Q: The target is the bacterial deoxyribonuclease NucA/NucB: MLENAQENGHSLENLQRGGGTREAQKNRYEAQKQIRKEQGPPPEGHDYDEFPYASTKQGGAGAHVEPVPSEENQAVGRDLGQFYKKNGINENDSFDIKITD

The starting nanobody, numbered sequentially, is: QVQLVETGGGSVQAGDSLTLSCAASERNPDVIEMGWYRQVPGKEREPVAALKIDNGKINYADSVEGRFTISRDNAKNTMYLRMSSLKPEDTAVYYCAAELPRSRGVSVLYWGQGTQVTVSS

Here is the predicted structure of the unmutated complex.
Amino acid sequence: MLENAQENGHSLENLQRGGGTREAQKNRYEAQKQIRKEQGPPPEGHDYDEFPYASTKQGGAGAHVEPVPSEENQAVGRDLGQFYKKNGINENDSFDIKITD
Amino acid sequence: QVQLVETGGGSVQAGDSLTLSCAASERNPDVIEMGWYRQVPGKEREPVAALKIDNGKINYADSVEGRFTISRDNAKNTMYLRMSSLKPEDTAVYYCAAELPRSRGVSVLYWGQGTQVTVSS
């Protein structure tokens, strides 16, 4: 997921947390509407995931979107809001994503 | 909650020394590495120095090794960058950064607001 987003020109640097649930839902809708129109819902056992994340100011239309296994997606992406809260990352705070292997 | 504030920047002459400070608002036991990055306008941020929290290992960029020293005062939750033998090419905005693990193979880097260092020839 993240590597493919980089190959398609998306930066992992200088992300900013967005303004909350309504903004994230709008971003997710805008990010996924084209793939859902072209290919329908994700395959069984998969979710559509996007980068930049819907919870960031950079999310929304133009994001890289691909189906990912639901278990993998839940382990990486779905708890991002809890991660923000636990670590004090507030609206407009900047952060980078780093792939560590 | 991790809040990072850089201080100590300023304008100096080539050959001078300057010490930067990075204060953390509180200790965060999840931080695995802290460090300094710098950015010249129009260029990508580059690493300068890093300190691993678990074992104290320090890494420097080749361009600053031997001239810069990173250290930490655990009692004050403060990290320092002592910069000696400064050169005009060291001119940049300096950022304190903390690395937090998020999941296997993925971390988040969290930044302070930056402090300007200007070195005149």

Nothing here has been measured; all structures and outcomes are computed predictions.

Is predicted binding better after the nanobody replacements S107→N and L109→Y, both in CDR3?

A: No, it's worse. Neither the start nor this variant settles convincingly on the target, so there are no contacts to explain why. The start remains the running best.

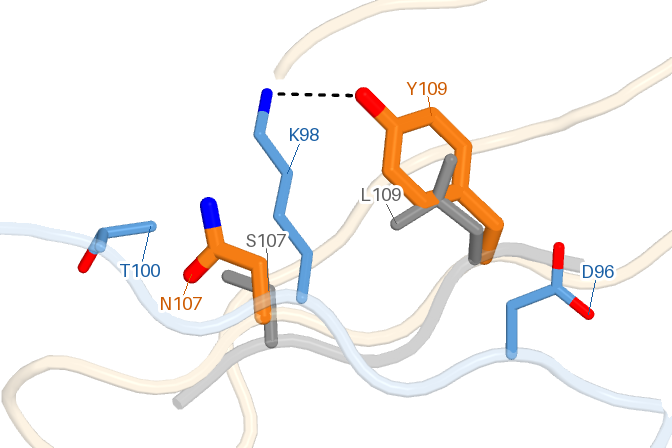
S107→N and L109→Y by target D96, K98 and T100, with old side chains gray, new ones orange and target residues blue. Only one of the repeated predictions is pictured each time, with dashes for its possible hydrogen bonds; the text follows the consensus of the predictions, so the two can differ.

Q: Could E99→W and L109→I, also in CDR3, cost the binder some grip?

A: Yes, the predicted grip loosens. The variant trades an acid for a bulky aromatic, but its placement is too uncertain to say whether that is responsible.

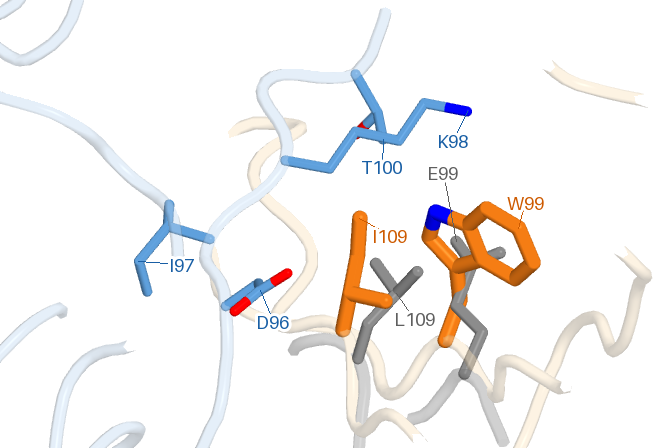
E99→W and L109→I by target D96, I97, K98 and T100.

Q: Is binding worse or better with R102→T and L109→I?

A: Far better, by prediction, and a well-defined complex appears. Binder T102 rests against target F83, while I109 pairs backbones with target D96 and leans on K98. Removing a long, charged arginine may let CDR3 approach, and β-branched isoleucine suits strand pairing, but neither is tested alone. Both carry forward into the running best.

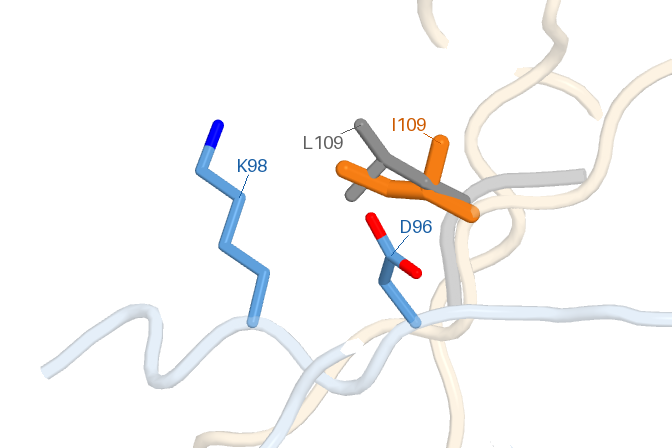
L109→I beside target D96 and K98.

Q: Would S107→Y and V108→P make the binder better?

A: Probably not; it looks far worse, with no reliable placement. Binder S107 had a backbone hydrogen bond with target K98, and V108 lay against target F83 and F95. Proline lacks an amide hydrogen and fits strands poorly, so it may disrupt the pairing, though tyrosine could contribute.

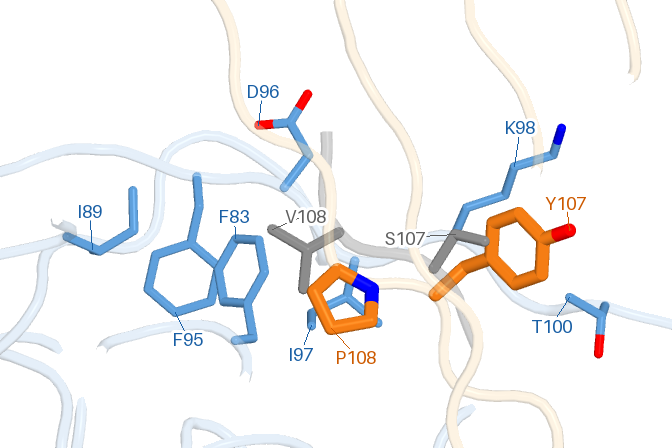
S107→Y and V108→P near target F83, F95, K98 and T100.

Q: Is binding better after N28→L in CDR1 and V106→Y in CDR3?

A: No, it's predicted to be far worse, and the complex becomes uncertain. Leucine cannot reproduce binder N28's hydrogen bond to target N87, and tyrosine may be too large for V106's place against target L2 and I97.

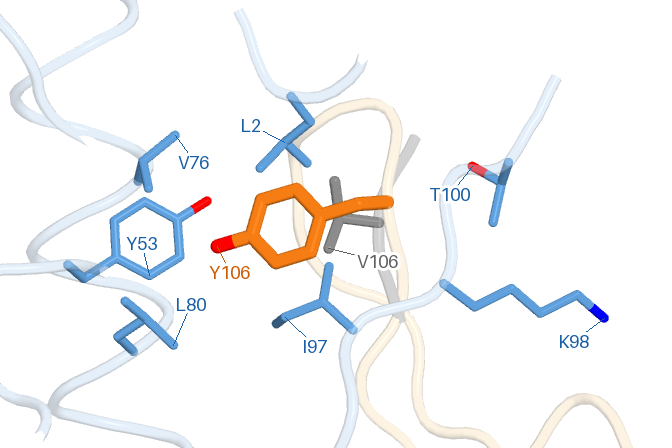
V106→Y among target L2, Y53, V76 and I97.

Q: Could P101→N and S107→R in CDR3 weaken the hold?

A: Yes, the modelled hold weakens greatly, leaving no clear pose. Binder P101 only grazed target F83, but its rigidity may shape the loop. Arginine at 107 would also put positive charge near target K98. Either could be responsible.

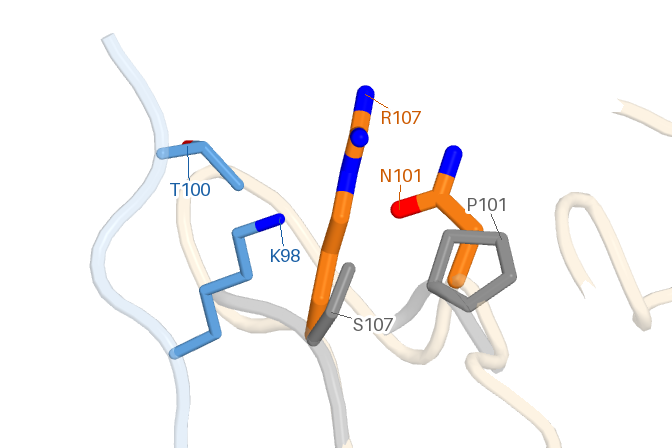
P101→N and S107→R, with target K98 and T100.

Q: Is binding worse or better with T102→M alone?

A: Neither; the prediction is about the same. Binder 102 leaves target F83 to reach D79 and L80 on the same helix, while binder L100 loses its packing against target N87. The gains and losses may cancel, and T102 stays.

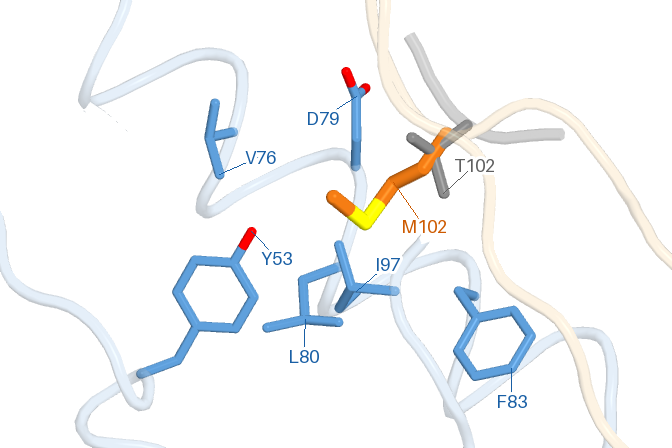
T102→M beside target D79, L80 and F83.

Q: Would V31→T in CDR1, with T102→M and Y110→W in CDR3, improve the binder?

A: Probably not; it looks about unchanged. M102 again reaches target D79 and L80. Where Y110 brushed target S94 and F95, W110 nestles against F83, N87 and I89. However, binder V106 loses target I97, and position 31 makes no lasting contact either way. None of these is kept.

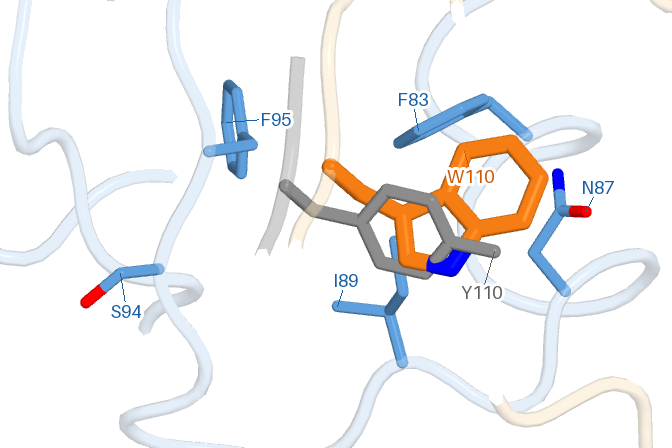
Y110→W near target F83, N87, I89, S94 and F95.

Q: Is binding better after D30→T in CDR1, with T102→S and I109→S?

A: No, it's computed to be far worse, without a dependable pose. The variant removes the charge behind binder D30's salt bridge with target K86, and trims the side chains that met target F83 and K98. Their separate costs are unknown.

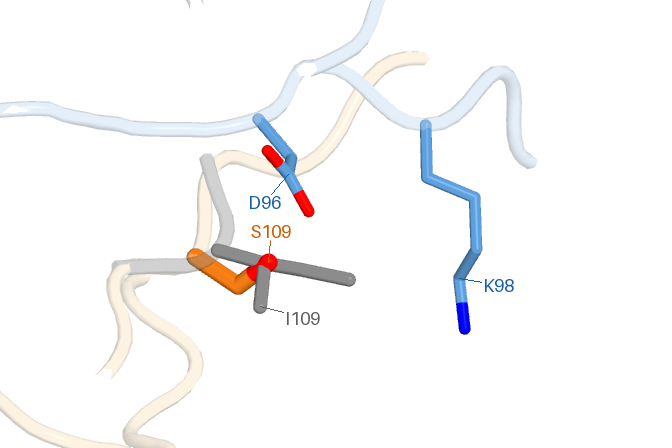
I109→S beside target D96 and K98.

Q: Could T102→M and Y110→W, with V31 left alone, cost some grip?

A: No, the predicted grip tightens. M102 lies against target D79 and L80, and W110 covers F83, N87 and I89, although binder L100, V106 and V108 lose target N87, I97 and F95, respectively. Since M102 alone changed little, the broad indole ring seems to help in this setting. Both join the running best.

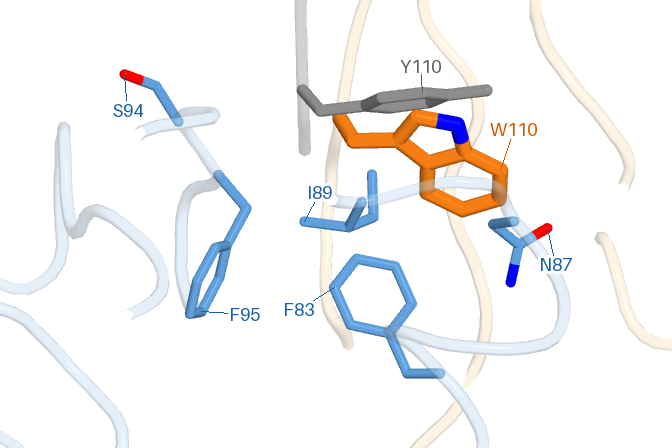
Y110→W near target F83, N87, I89, S94 and F95.

Q: Is binding worse or better with N28→H, M102→K and S107→W?

A: Much worse in the prediction, with no settled complex. Binder N28 had hydrogen-bonded to target N87, M102 had met D79 and L80, and S107 had paired with K98. Lysine's charge may sit poorly beside L80, or tryptophan may crowd the strand, but no single cause stands out.

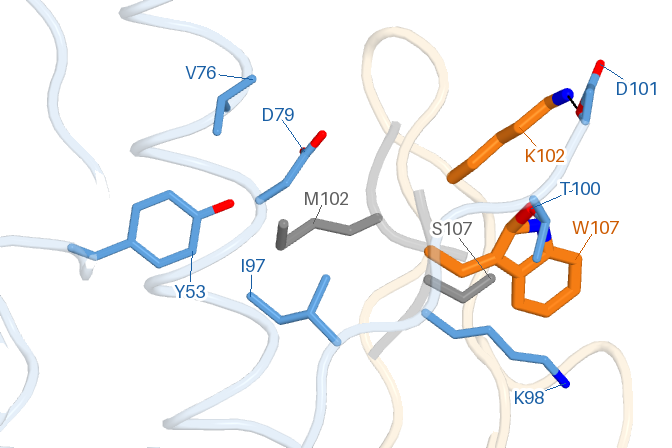
M102→K and S107→W near target V76, D79, K98 and T100.

Q: Would G105→S and V108→F in CDR3 make the binder better?

A: Probably not; it looks far worse. S105 keeps glycine's backbone bonds to target T100, F108 adds target I89 and F95 to valine's F83, and binder W111 gains a hydrogen bond to target D96. Yet M102 loses target D79, W110 loses F83, and W111 loses F95. The larger ring may displace its neighbours, or the loop may need glycine's flexibility.

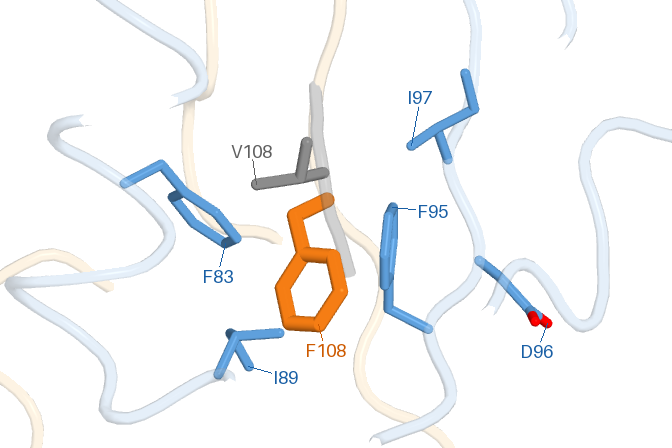
V108→F among target F83, I89, F95 and I97.

Q: Is binding better after L100→D, V106→I and S107→D, all in CDR3?

A: Better, yes, as modelled. Binder L100 hardly reached target N87; D100 hydrogen-bonds to it and forms a salt bridge with K86. I106 extends valine's contact with target L2 to V76 and I97. D107 keeps the backbone bond to target K98 and also meets T100. Elsewhere, binder V2 and S103 pick up target N87 and D79. Acids near lysines and fuller hydrophobic packing could both help, and all three replacements enter the running best.

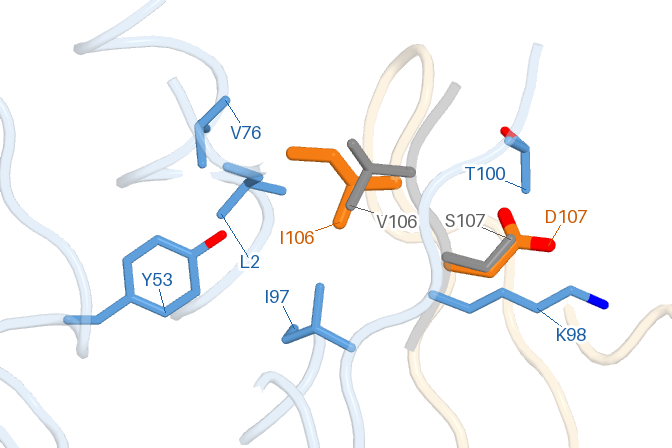
V106→I and S107→D near target L2, V76, I97, K98 and T100.

Q: Could G105→S and I109→L loosen the grip?

A: Yes, the predicted grip loosens sharply, and the placement becomes doubtful. Binder G105 and I109 had paired backbones with target T100 and D96, with I109 also touching K98. Both variants containing S105 fare badly, which suggests glycine matters, though each carries another replacement.

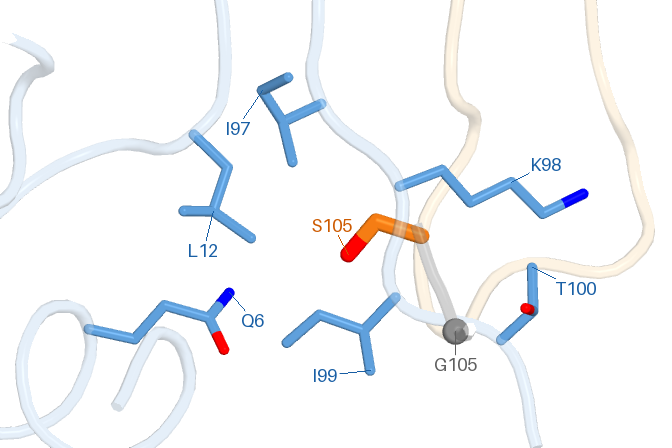
G105→S, laid onto the earlier design's pose, near target K98, I99 and T100.

Q: Is binding worse or better with V31→T alone?

A: Better, the prediction says, and T31 joins the running best. Neither residue holds steady contact with the target. Binder V2 swaps packing on target N87 for a backbone bond with K86, while D100 loses its bonds to K86 and N87. These contacts don't explain the gain. T31 gave no benefit earlier alongside M102 and W110, so its effect may be indirect and depend on context.

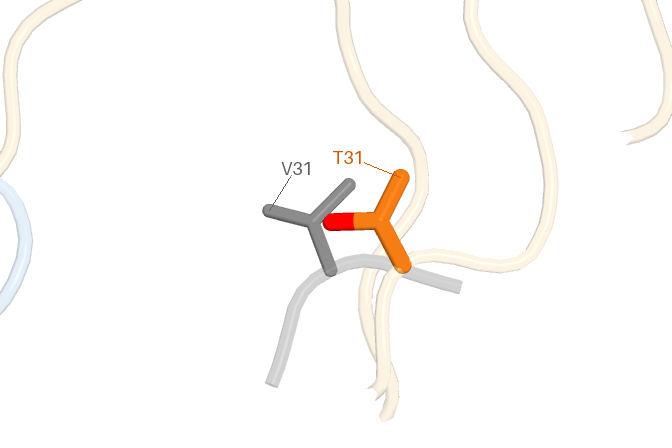
V31→T, with no target residue close enough to draw.

Q: Would N28→S, D100→L and W110→Y make the binder better?

A: Probably not; it looks far worse. Binder 28 shifts its faint contact from target K86 to N87, and 100 goes from skimming N87 to packing against F83. Y110 gives up tryptophan's patch and just brushes target S94. Binder M102, I106 and V108 gain hydrophobic contacts, but V2 loses its bond to target K86, and framework R45 loses target N14 and D96. Those lost polar links may outweigh the added packing.

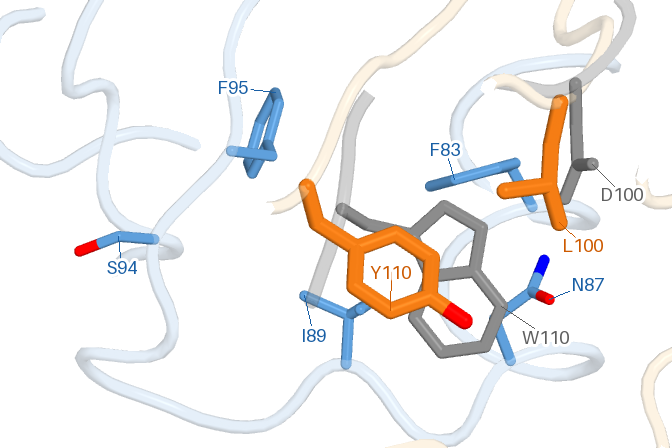
D100→L and W110→Y near target F83, N87, I89 and S94.

Q: Is binding better after M102→H?

A: No, it's predicted to be far worse. Histidine still meets target D79 and L80 and even hydrogen-bonds to L80's backbone. Binder I109 regains target K98, while S103 loses its packing on D79. Those shifts hardly explain so large a drop. Perhaps a rigid polar ring fits less well than methionine, whose size and flexibility suit this helix.

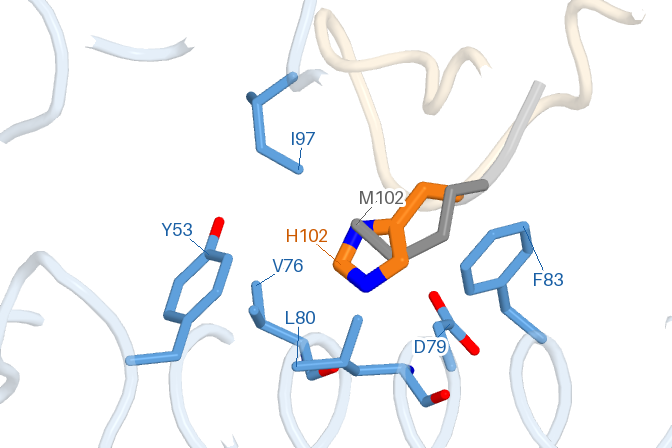
M102→H beside target D79, L80 and F83.

Q: Could W110→Y alone cost some grip?

A: No, the predicted grip stays about as before, and W110 is retained. Tyrosine keeps target F83 and N87, loses I89, and adds a hydrogen bond to N87. Either aromatic seems to serve in this design, so the drop with N28→S, D100→L and W110→Y probably involves the other two replacements or the combination.

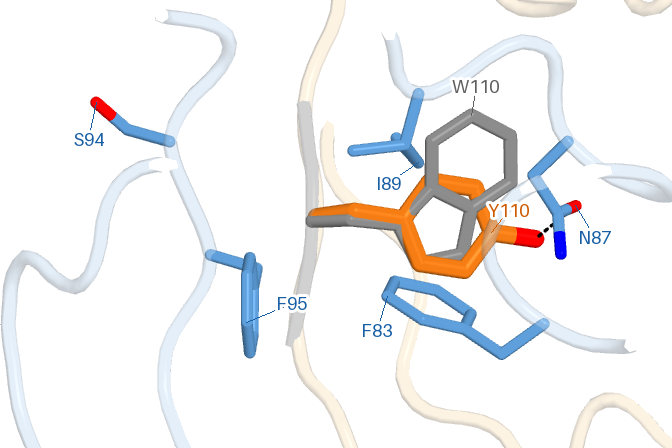
W110→Y near target F83, N87 and I89.

Q: Which design is best overall?

A: The one carrying V31→T, L100→D, R102→M, V106→I, S107→D, L109→I and Y110→W. It is predicted to bind far better than the start, with a confidently modelled interface.

Its sequence is: QVQLVETGGGSVQAGDSLTLSCAASERNPDTIEMGWYRQVPGKEREPVAALKIDNGKINYADSVEGRFTISRDNAKNTMYLRMSSLKPEDTAVYYCAAEDPMSRGIDVIWWGQGTQVTVSS

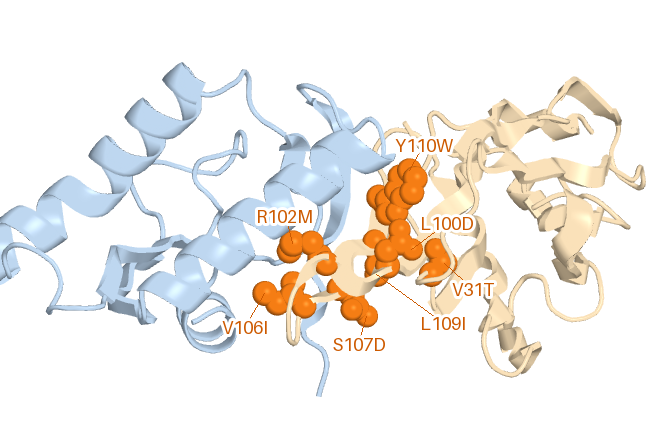
The final complex, with the target pale blue, the binder pale orange and side chains that differ from the start as orange spheres.

Q: What does this target want from a binder?

A: The predictions favor a CDR3 that runs along the target's strand, with binder G105, D107 and I109 pairing backbones with target T100, K98 and D96. They favor moderately sized hydrophobic side chains alongside: methionine at 102 against target D79 and L80, isoleucine at 106 against L2 and I97, and valine at 108 against F83. Binder 110 suits tryptophan or tyrosine over target F83 and N87, and framework W111 covers target S94, F95 and D96.

Polar links complete the modelled interface: binder E99 with target K98, R45 with N14 and D96, S103 with D79, and V2's backbone with K86. T31 and D100 belong to the favored design without firm contacts of their own.

The clearest thing to avoid is histidine at 102. The predictions also disfavor variants with serine at 105, bulky residues at 106 to 108, proline at 108, or leucine or serine in place of I109, though that evidence comes from combined replacements. Extra contacts alone do not ensure better predicted binding.